Engineer: Which surface does the nanobody cover on this RelE/StbE family type II toxin-antitoxin mRNA interferase from Candidatus Nomurabacteria?

Target: MKIIPGKKFEKKVAKLPLVVQKALSSKLIIFVSNPFAVVLNNHQLHREKKQYRSINITADYRILYEQYDEDTVRLIDIDTHSNLY

Starting nanobody: QVQLQESGGGLVQAGGSLRLSCAASEHIDNLLALGWFRQAPGKEREFVAAILKIDDDTYYADSVKGRFTISRDNAKRTQYLQMSSLKPEDTAVYYCAALLRDEDDPLGSLNLYWGQGTQVTVSS

Predicted starting complex, target first:
Amino acid sequence: MKIIPGKKFEKKVAKLPLVVQKALSSKLIIFVSNPFAVVLNNHQLHREKKQYRSINITADYRILYEQYDEDTVRLIDIDTHSNLY
Amino acid sequence: QVQLQESGGGLVQAGGSLRLSCAASEHIDNLLALGWFRQAPGKEREFVAAILKIDDDTYYADSVKGRFTISRDNAKRTQYLQMSSLKPEDTAVYYCAALLRDEDDPLGSLNLYWGQGTQVTVSS
């Protein structure tokens, strides 16, 4: 699996607290190996955001991503659950 | 291209200990994290442990917390998995892994590189 971090995603990561950035790195190594690992709570979003999937980074922070092709995902956004929807 | 080589697998009795090593073929400038995964027969590969490049902070699967310790030695380009209080359920092929940013990809993609795997068998 190939992960392409989007520019919006990278800019937001740079501004996050260090503890969240570290949690991101730990979850990304899991995600690349098994995107549907239970700890990630990977699920499709609803309605107008059906193209995106969400994974958990911390109790509050989520990543939105899209499946670009069978082997490639794009990281779209990172924020708290309440801010993403 | 970086290559990872595991060593230290083998047969051990329940309650025993084993230390796995994973050496990188070259220094990795764009390393984000190192990790260990395992795969038992008929099961999906599962996360075991990770260590972050930035500060060596560590993360563990719940099933191994308190029993396994991941570490690394930058000078030797080697990561380690110290396994203690081993159980038959820990029997698996263990893989080391490295998460890198691909500097040759203009999109800045992230890739996971794998070792060949080493068998750990825990007898009851």
């Amino acid at each position: 699996m190939k992960i392409i971090p989007g520019k919006k995603f990278e800019k937001k990561v740079a501004k996050l607290p260090l503890v969240v950035q570290k949690a991101l790195s730990s979850k990304l190594i899991i995600f690349v190996s098994n995107p549907f690992a239970v700890v990630l709570n990977n699920h499709q979003l609803h309605r107008e955001k059906k193209q995106y999937r969400s994974i958990n980074i911390t109790a509050d922070y989520r990543i939105l991503y899209e499946q670009y092709d069978e082997d490639t995902v794009r990281l779209i956004d990172i924020d708290t659950h309440s801010n993403l929807y | 291209q970086v290559q990872l080589q595991e060593s230290g697998g083998g047969l051990v009795q329940a309650g025993g200990s084993l230390r796995l090593s994973c050496a990188a073929s070259e220094h990795i400038d764009n390393l984000l994290a190192l990790g260990w995964f395992r795969q038992a027969p008929g099961k999906e590969r599962e996360f075991v442990a990770a260590i972050l490049k930035i500060d060596d902070d560590t993360y563990y699967a719940d099933s191994v917390k308190g029993r396994f310790t991941i570490s690394r030695d930058n000078a030797k380009r080697t990561q380690y998995l110290q396994m203690s209080s081993l159980k038959p359920e820990d029997t698996a092929v263990y893989y080391c892994a490295a998460l890198l940013r691909d500097e040759d990809d203009p999109l800045g993609s992230l890739n996971l590189y794998w070792g060949q795997g080493t068998q750990v068998t825990v007898s009851s």

Analyst: Mainly the N-terminal strand, K2 to P5, and a helical face from K22 to S33. The binder's CDR3 runs along the strand and reaches the helix, which CDR2 and the framework also cover. Numbering is sequential along each chain. All structures and binding effects here are computed, not measured.

Engineer: Binder L52 in CDR2 rests on target K22, S25 and S26, and L107 in CDR3 on target I4. Is L52Y with L107V worth synthesizing for tighter binding?

Analyst: No, predicted binding is far worse, and no reliable pose emerges. Tyrosine may be too bulky, or valine too short.

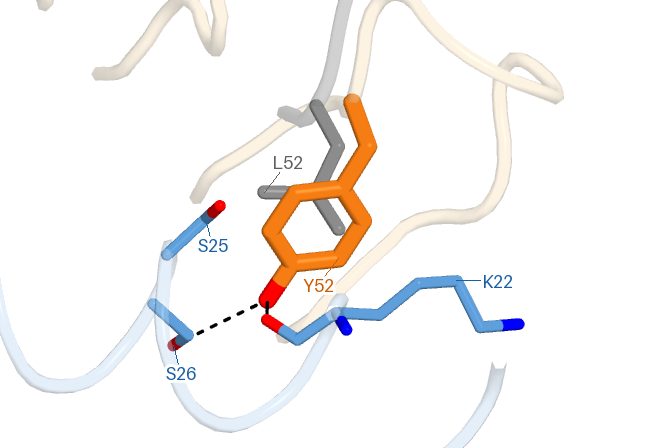
L52Y beside target K22, S25 and S26, with the old side chain gray, the new one orange and target residues blue. Throughout, dashed lines are the polar contacts of just the one model drawn; the text goes by what most predictions agree on, which may be fewer bonds.

Engineer: Binder A50 in CDR2 grazes target I29. Does A50V retain less affinity than the parent, our best design so far?

Analyst: No, predicted affinity is about the same. Valine packs against target S26 and I29 without evident benefit, so alanine stays.

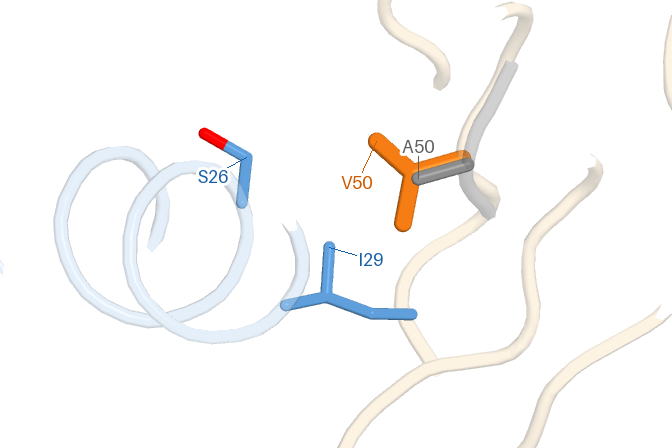
A50V with target S26 and I29.

Engineer: Binder L110 in CDR3 makes a backbone hydrogen bond with target I3 and packs against I3 and P5. How does L110R, combined with L107I beside target I4, compare?

Analyst: It falls far short of the parent in the predictions, with no dependable pose. A charge may suit this nonpolar patch poorly, though isoleucine could share the blame.

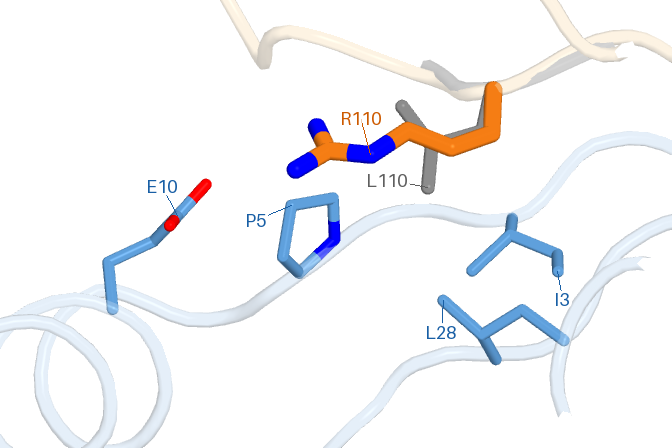
L110R with target I3, P5, E10 and L28.

Engineer: In CDR3, binder L99 contacts target L28 and I29, while L112 contacts I29, V32 and S33. Is binding preserved with L99S and L112E?

Analyst: No, predicted binding drops sharply and the pose is uncertain. Replacing both leucines with polar residues plausibly strips too much cover from a hydrophobic face.

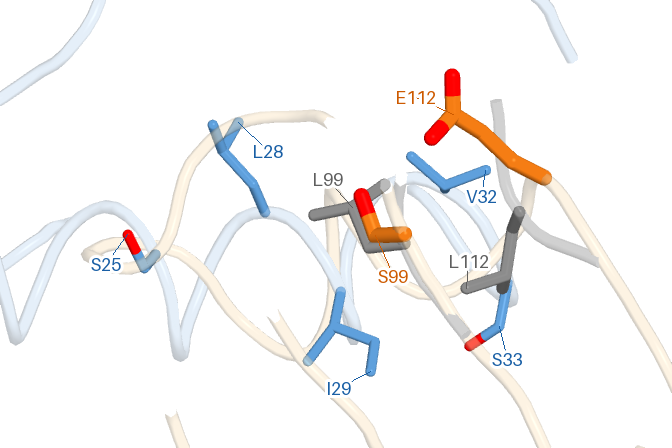
L99S and L112E laid onto the parent's pose, with target L28, I29, V32 and S33.

Engineer: Binder G35 in CDR1 only brushes target I29, and R101 in CDR3 forms a salt bridge with target E10. Is binding lower or higher after G35W and R101L?

Analyst: Much lower, as predicted, with no settled pose. Tryptophan may crowd the helix, and leucine cannot supply the salt bridge.

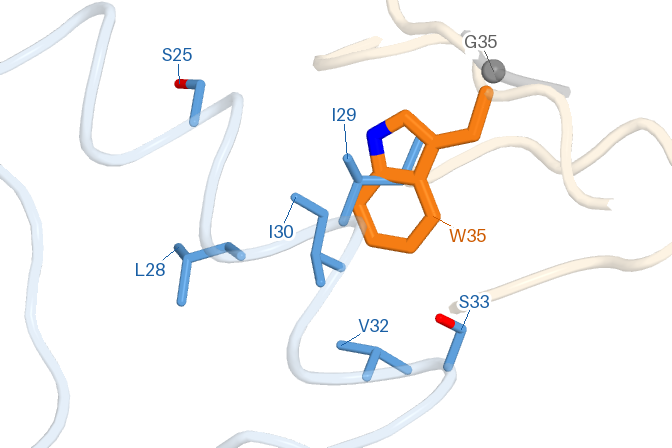
G35W laid onto the parent's pose, with target S25, L28, I29 and V32.

Engineer: Should I expect G35K alone, at that same spot near target I29, to boost binding?

Analyst: No, expect a steep decline. Again there is no trustworthy pose. Taken with tryptophan, this suggests little room for a large side chain here.

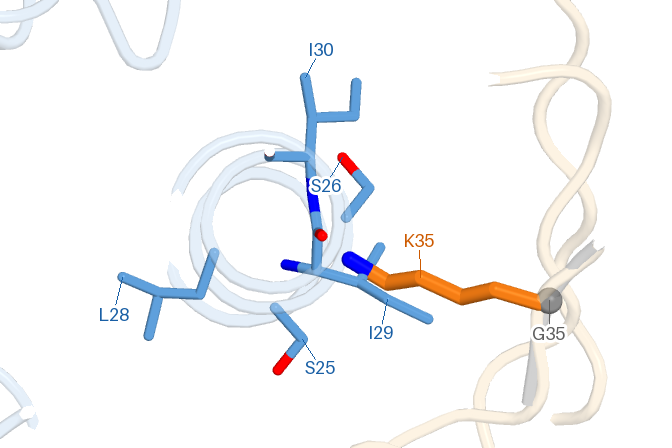
G35K laid onto the parent's pose, with target S25, L28 and I29.

Engineer: Binder S109 in CDR3 lies against target K2, and L110 against I3 and P5. Is S109T with L110M worth making?

Analyst: Likely yes: predicted binding improves, and this becomes the parent. T109 keeps the K2 contact, while M110 keeps leucine's interactions and also reaches target L28. Binder I54 gains target K22, though binder D105 loses its salt bridge to K2. Flexible methionine may fill the space between strand and helix better, but neither substitution is tested alone.

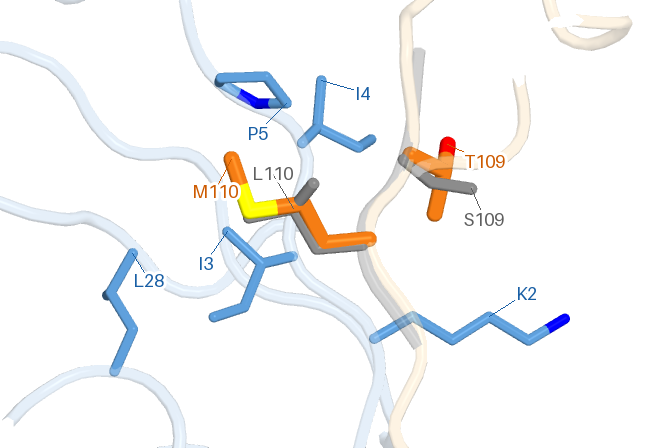
L110M and S109T with target K2, I3, P5 and L28.

Engineer: Binder L52 now rests on target K22 and S25, and L99 on L28 and I29. Does L52N with L99V retain less affinity?

Analyst: Yes, far less is predicted. N52 only skims its neighbours and V99 no longer reaches L28. Binder I54 also loses target K22, and binder L112 loses I29. Packing along the helix seems to loosen.

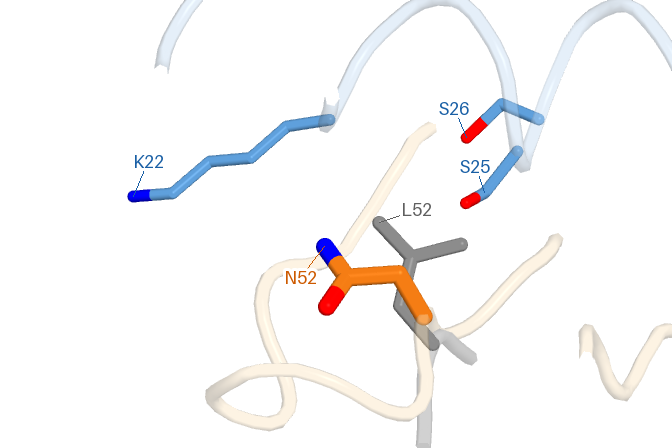
L52N with target K22, S25 and S26.

Engineer: Binder I54 in CDR2 leans on target K22, and R101 pairs with E10. How does I54W with R101H compare with the parent?

Analyst: Its predicted affinity is far lower. W54 merely brushes target S25, and H101 has no stable partner. Histidine is shorter and mostly neutral, so probably a poor stand-in for arginine, but either loss could matter.

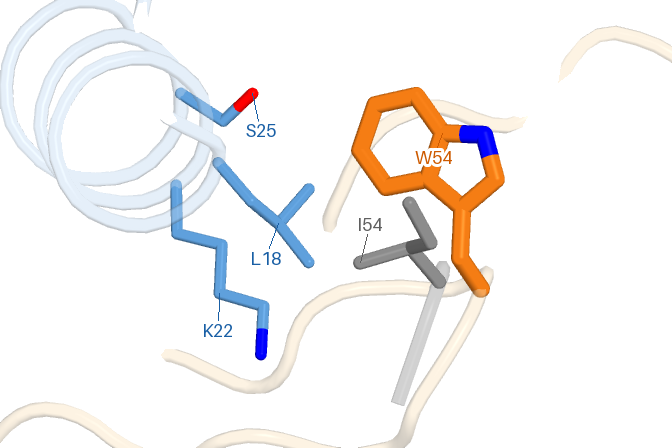
I54W with target L18, K22 and S25.

Engineer: Binder G108 in CDR3 lightly touches target I3 and P5. Is binding preserved in G108S?

Analyst: Yes, predicted binding is essentially preserved. Serine makes the same faint contacts, apparently adding nothing, so the parent keeps glycine.

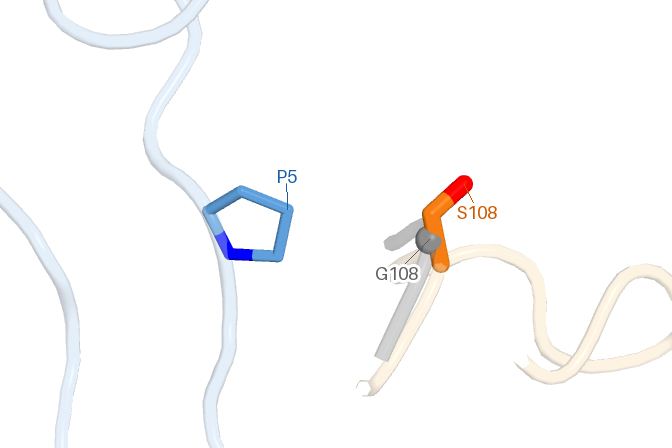
G108S with target P5.

Engineer: In CDR3, binder N111 grazes target K2, and L112 covers I29, V32 and S33. Is binding lower or higher after N111S and L112S?

Analyst: Higher in the predictions, and both are carried forward. S111 brushes target M1 and K2, and S112 packs only against V32. Binder W114 gains V32, while I54 loses K22. The contacts don't explain the gain, but position 112 apparently need not be hydrophobic.

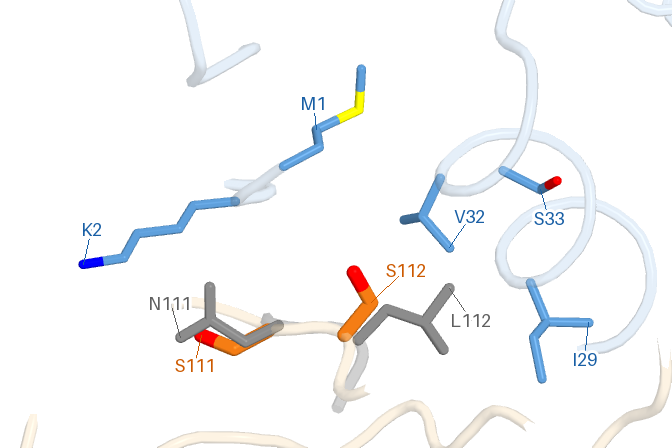
L112S and N111S with target M1, K2, I29, V32 and S33.

Engineer: Binder D55 in CDR2 packs against target K22 and forms a salt bridge with it, while L107 rests on I4. Should I expect D55N with L107I to boost binding?

Analyst: No, expect a large decline. Both keep their packing, but neutral N55 loses the salt bridge. Binder S112 gains hydrogen bonds to target M1 and I54 regains K22, without rescuing it. The missing charge is a plausible cause, although isoleucine's branching may also hurt.

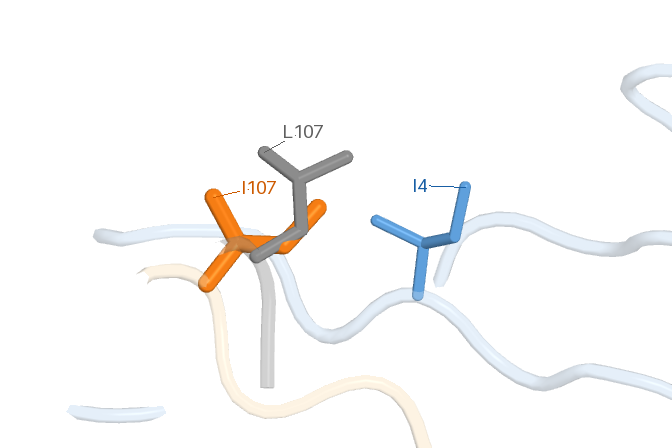
L107I with target I4.

Engineer: Binder L52 sits against target K22, S25 and S26. Is L52V worth synthesizing?

Analyst: Likely yes: it is predicted to bind better and becomes the parent. Valine keeps those contacts, and binder I54 now packs against target L18, Q21 and K22, though W114 loses V32. A compact nonpolar residue may let CDR2 settle closer, which bulky tyrosine and polar asparagine might not allow.

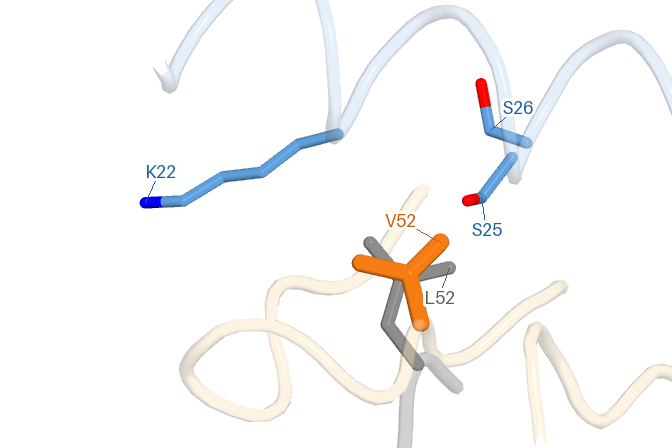
L52V with target K22, S25 and S26.

Engineer: Binder R101 still pairs with target E10. Does R101G retain less affinity?

Analyst: Yes, less is predicted. The salt bridge disappears, and binder D105 comes near the like-charged E10. Binder L107 loses target I4 and M110 loses P5, though W114 regains V32. Arginine may both balance charge and hold CDR3 against the strand.

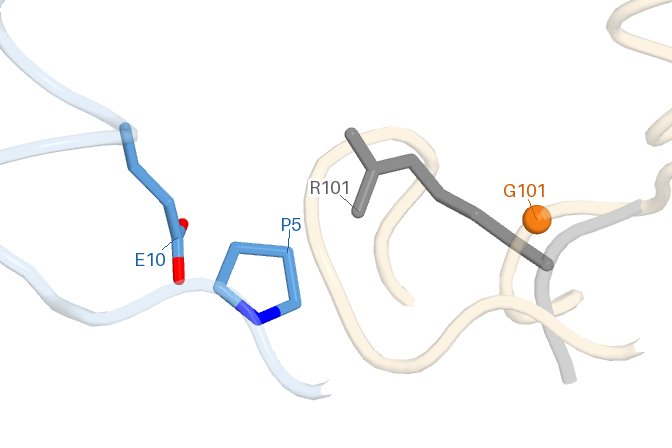
R101G with target P5 and E10.

Engineer: Binder D55 pairs with target K22, and L99 contacts L28 and I29. How does D55N with L99F compare?

Analyst: It falls far below the parent in predicted affinity, without a reliable pose. The aspartate's charge is gone again, and phenylalanine may be too large for leucine's place.

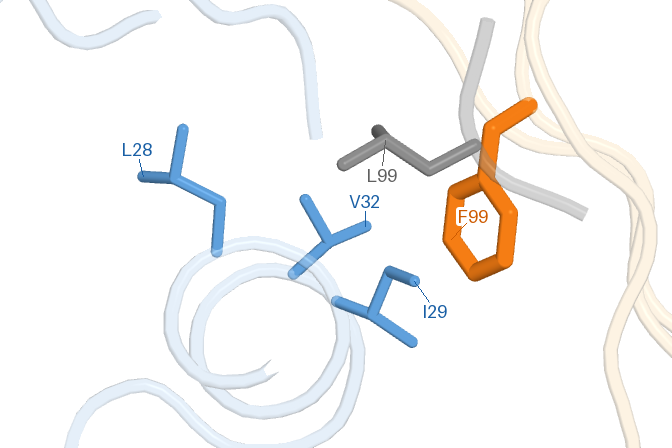
L99F with target L28, I29 and V32.

Engineer: Binder Y59 in CDR2 lies on target K22 and S26, and T109 on K2. Is binding preserved with Y59L and T109S?

Analyst: No, predicted binding is greatly reduced. L59 keeps only S26, and binder D57 loses its salt bridge to K22. S109 still contacts K2, and binder D105 pairs with that lysine again. Tyrosine may help position K22, but the threonine's removal could also contribute.

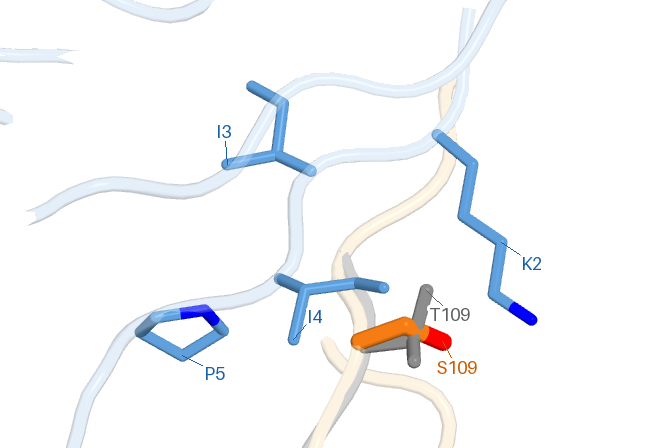
T109S with target K2, I3, I4 and P5.

Engineer: Which design is best overall?

Analyst: The one carrying L52V, S109T, L110M, N111S and L112S. It has a confidently modelled interface and is predicted to bind far better than the start.

Final nanobody: QVQLQESGGGLVQAGGSLRLSCAASEHIDNLLALGWFRQAPGKEREFVAAIVKIDDDTYYADSVKGRFTISRDNAKRTQYLQMSSLKPEDTAVYYCAALLRDEDDPLGTMSSYWGQGTQVTVSS

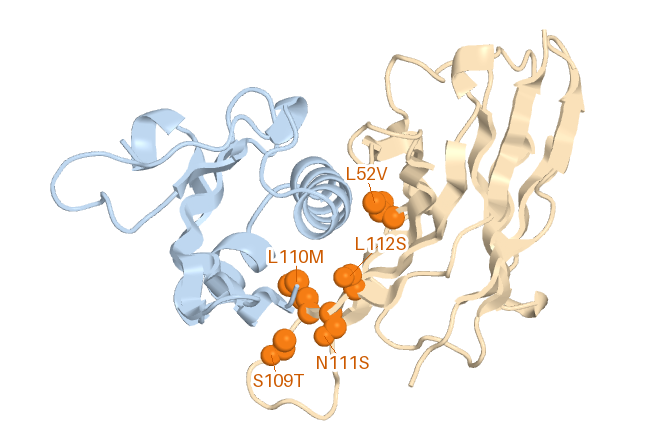
The final complex, with the target pale blue, the binder pale orange and side chains that differ from the start as orange spheres.

Engineer: What does this target want from a binder?

Analyst: Around target K22, the predictions favor a compact nonpolar V52 alongside binder I54, Y59 and the acidic D55 and D57. Over target L28 to S33, they favor a medium-sized hydrophobic L99, with binder F37, F47 and W114 providing aromatic cover. Along the strand, they favor binder L107 and T109, with M110 hydrogen-bonding through its backbone to target I3 and reaching L28. Target E10 is best met by a positive R101, and small serines suit binder positions 111 and 112.

They disfavor a large residue at binder position 35 and the loss of arginine at 101. Neutralizing D55, putting a charge at 110 or 112, and replacing L99 or L107 also look risky, though that evidence comes only from paired substitutions.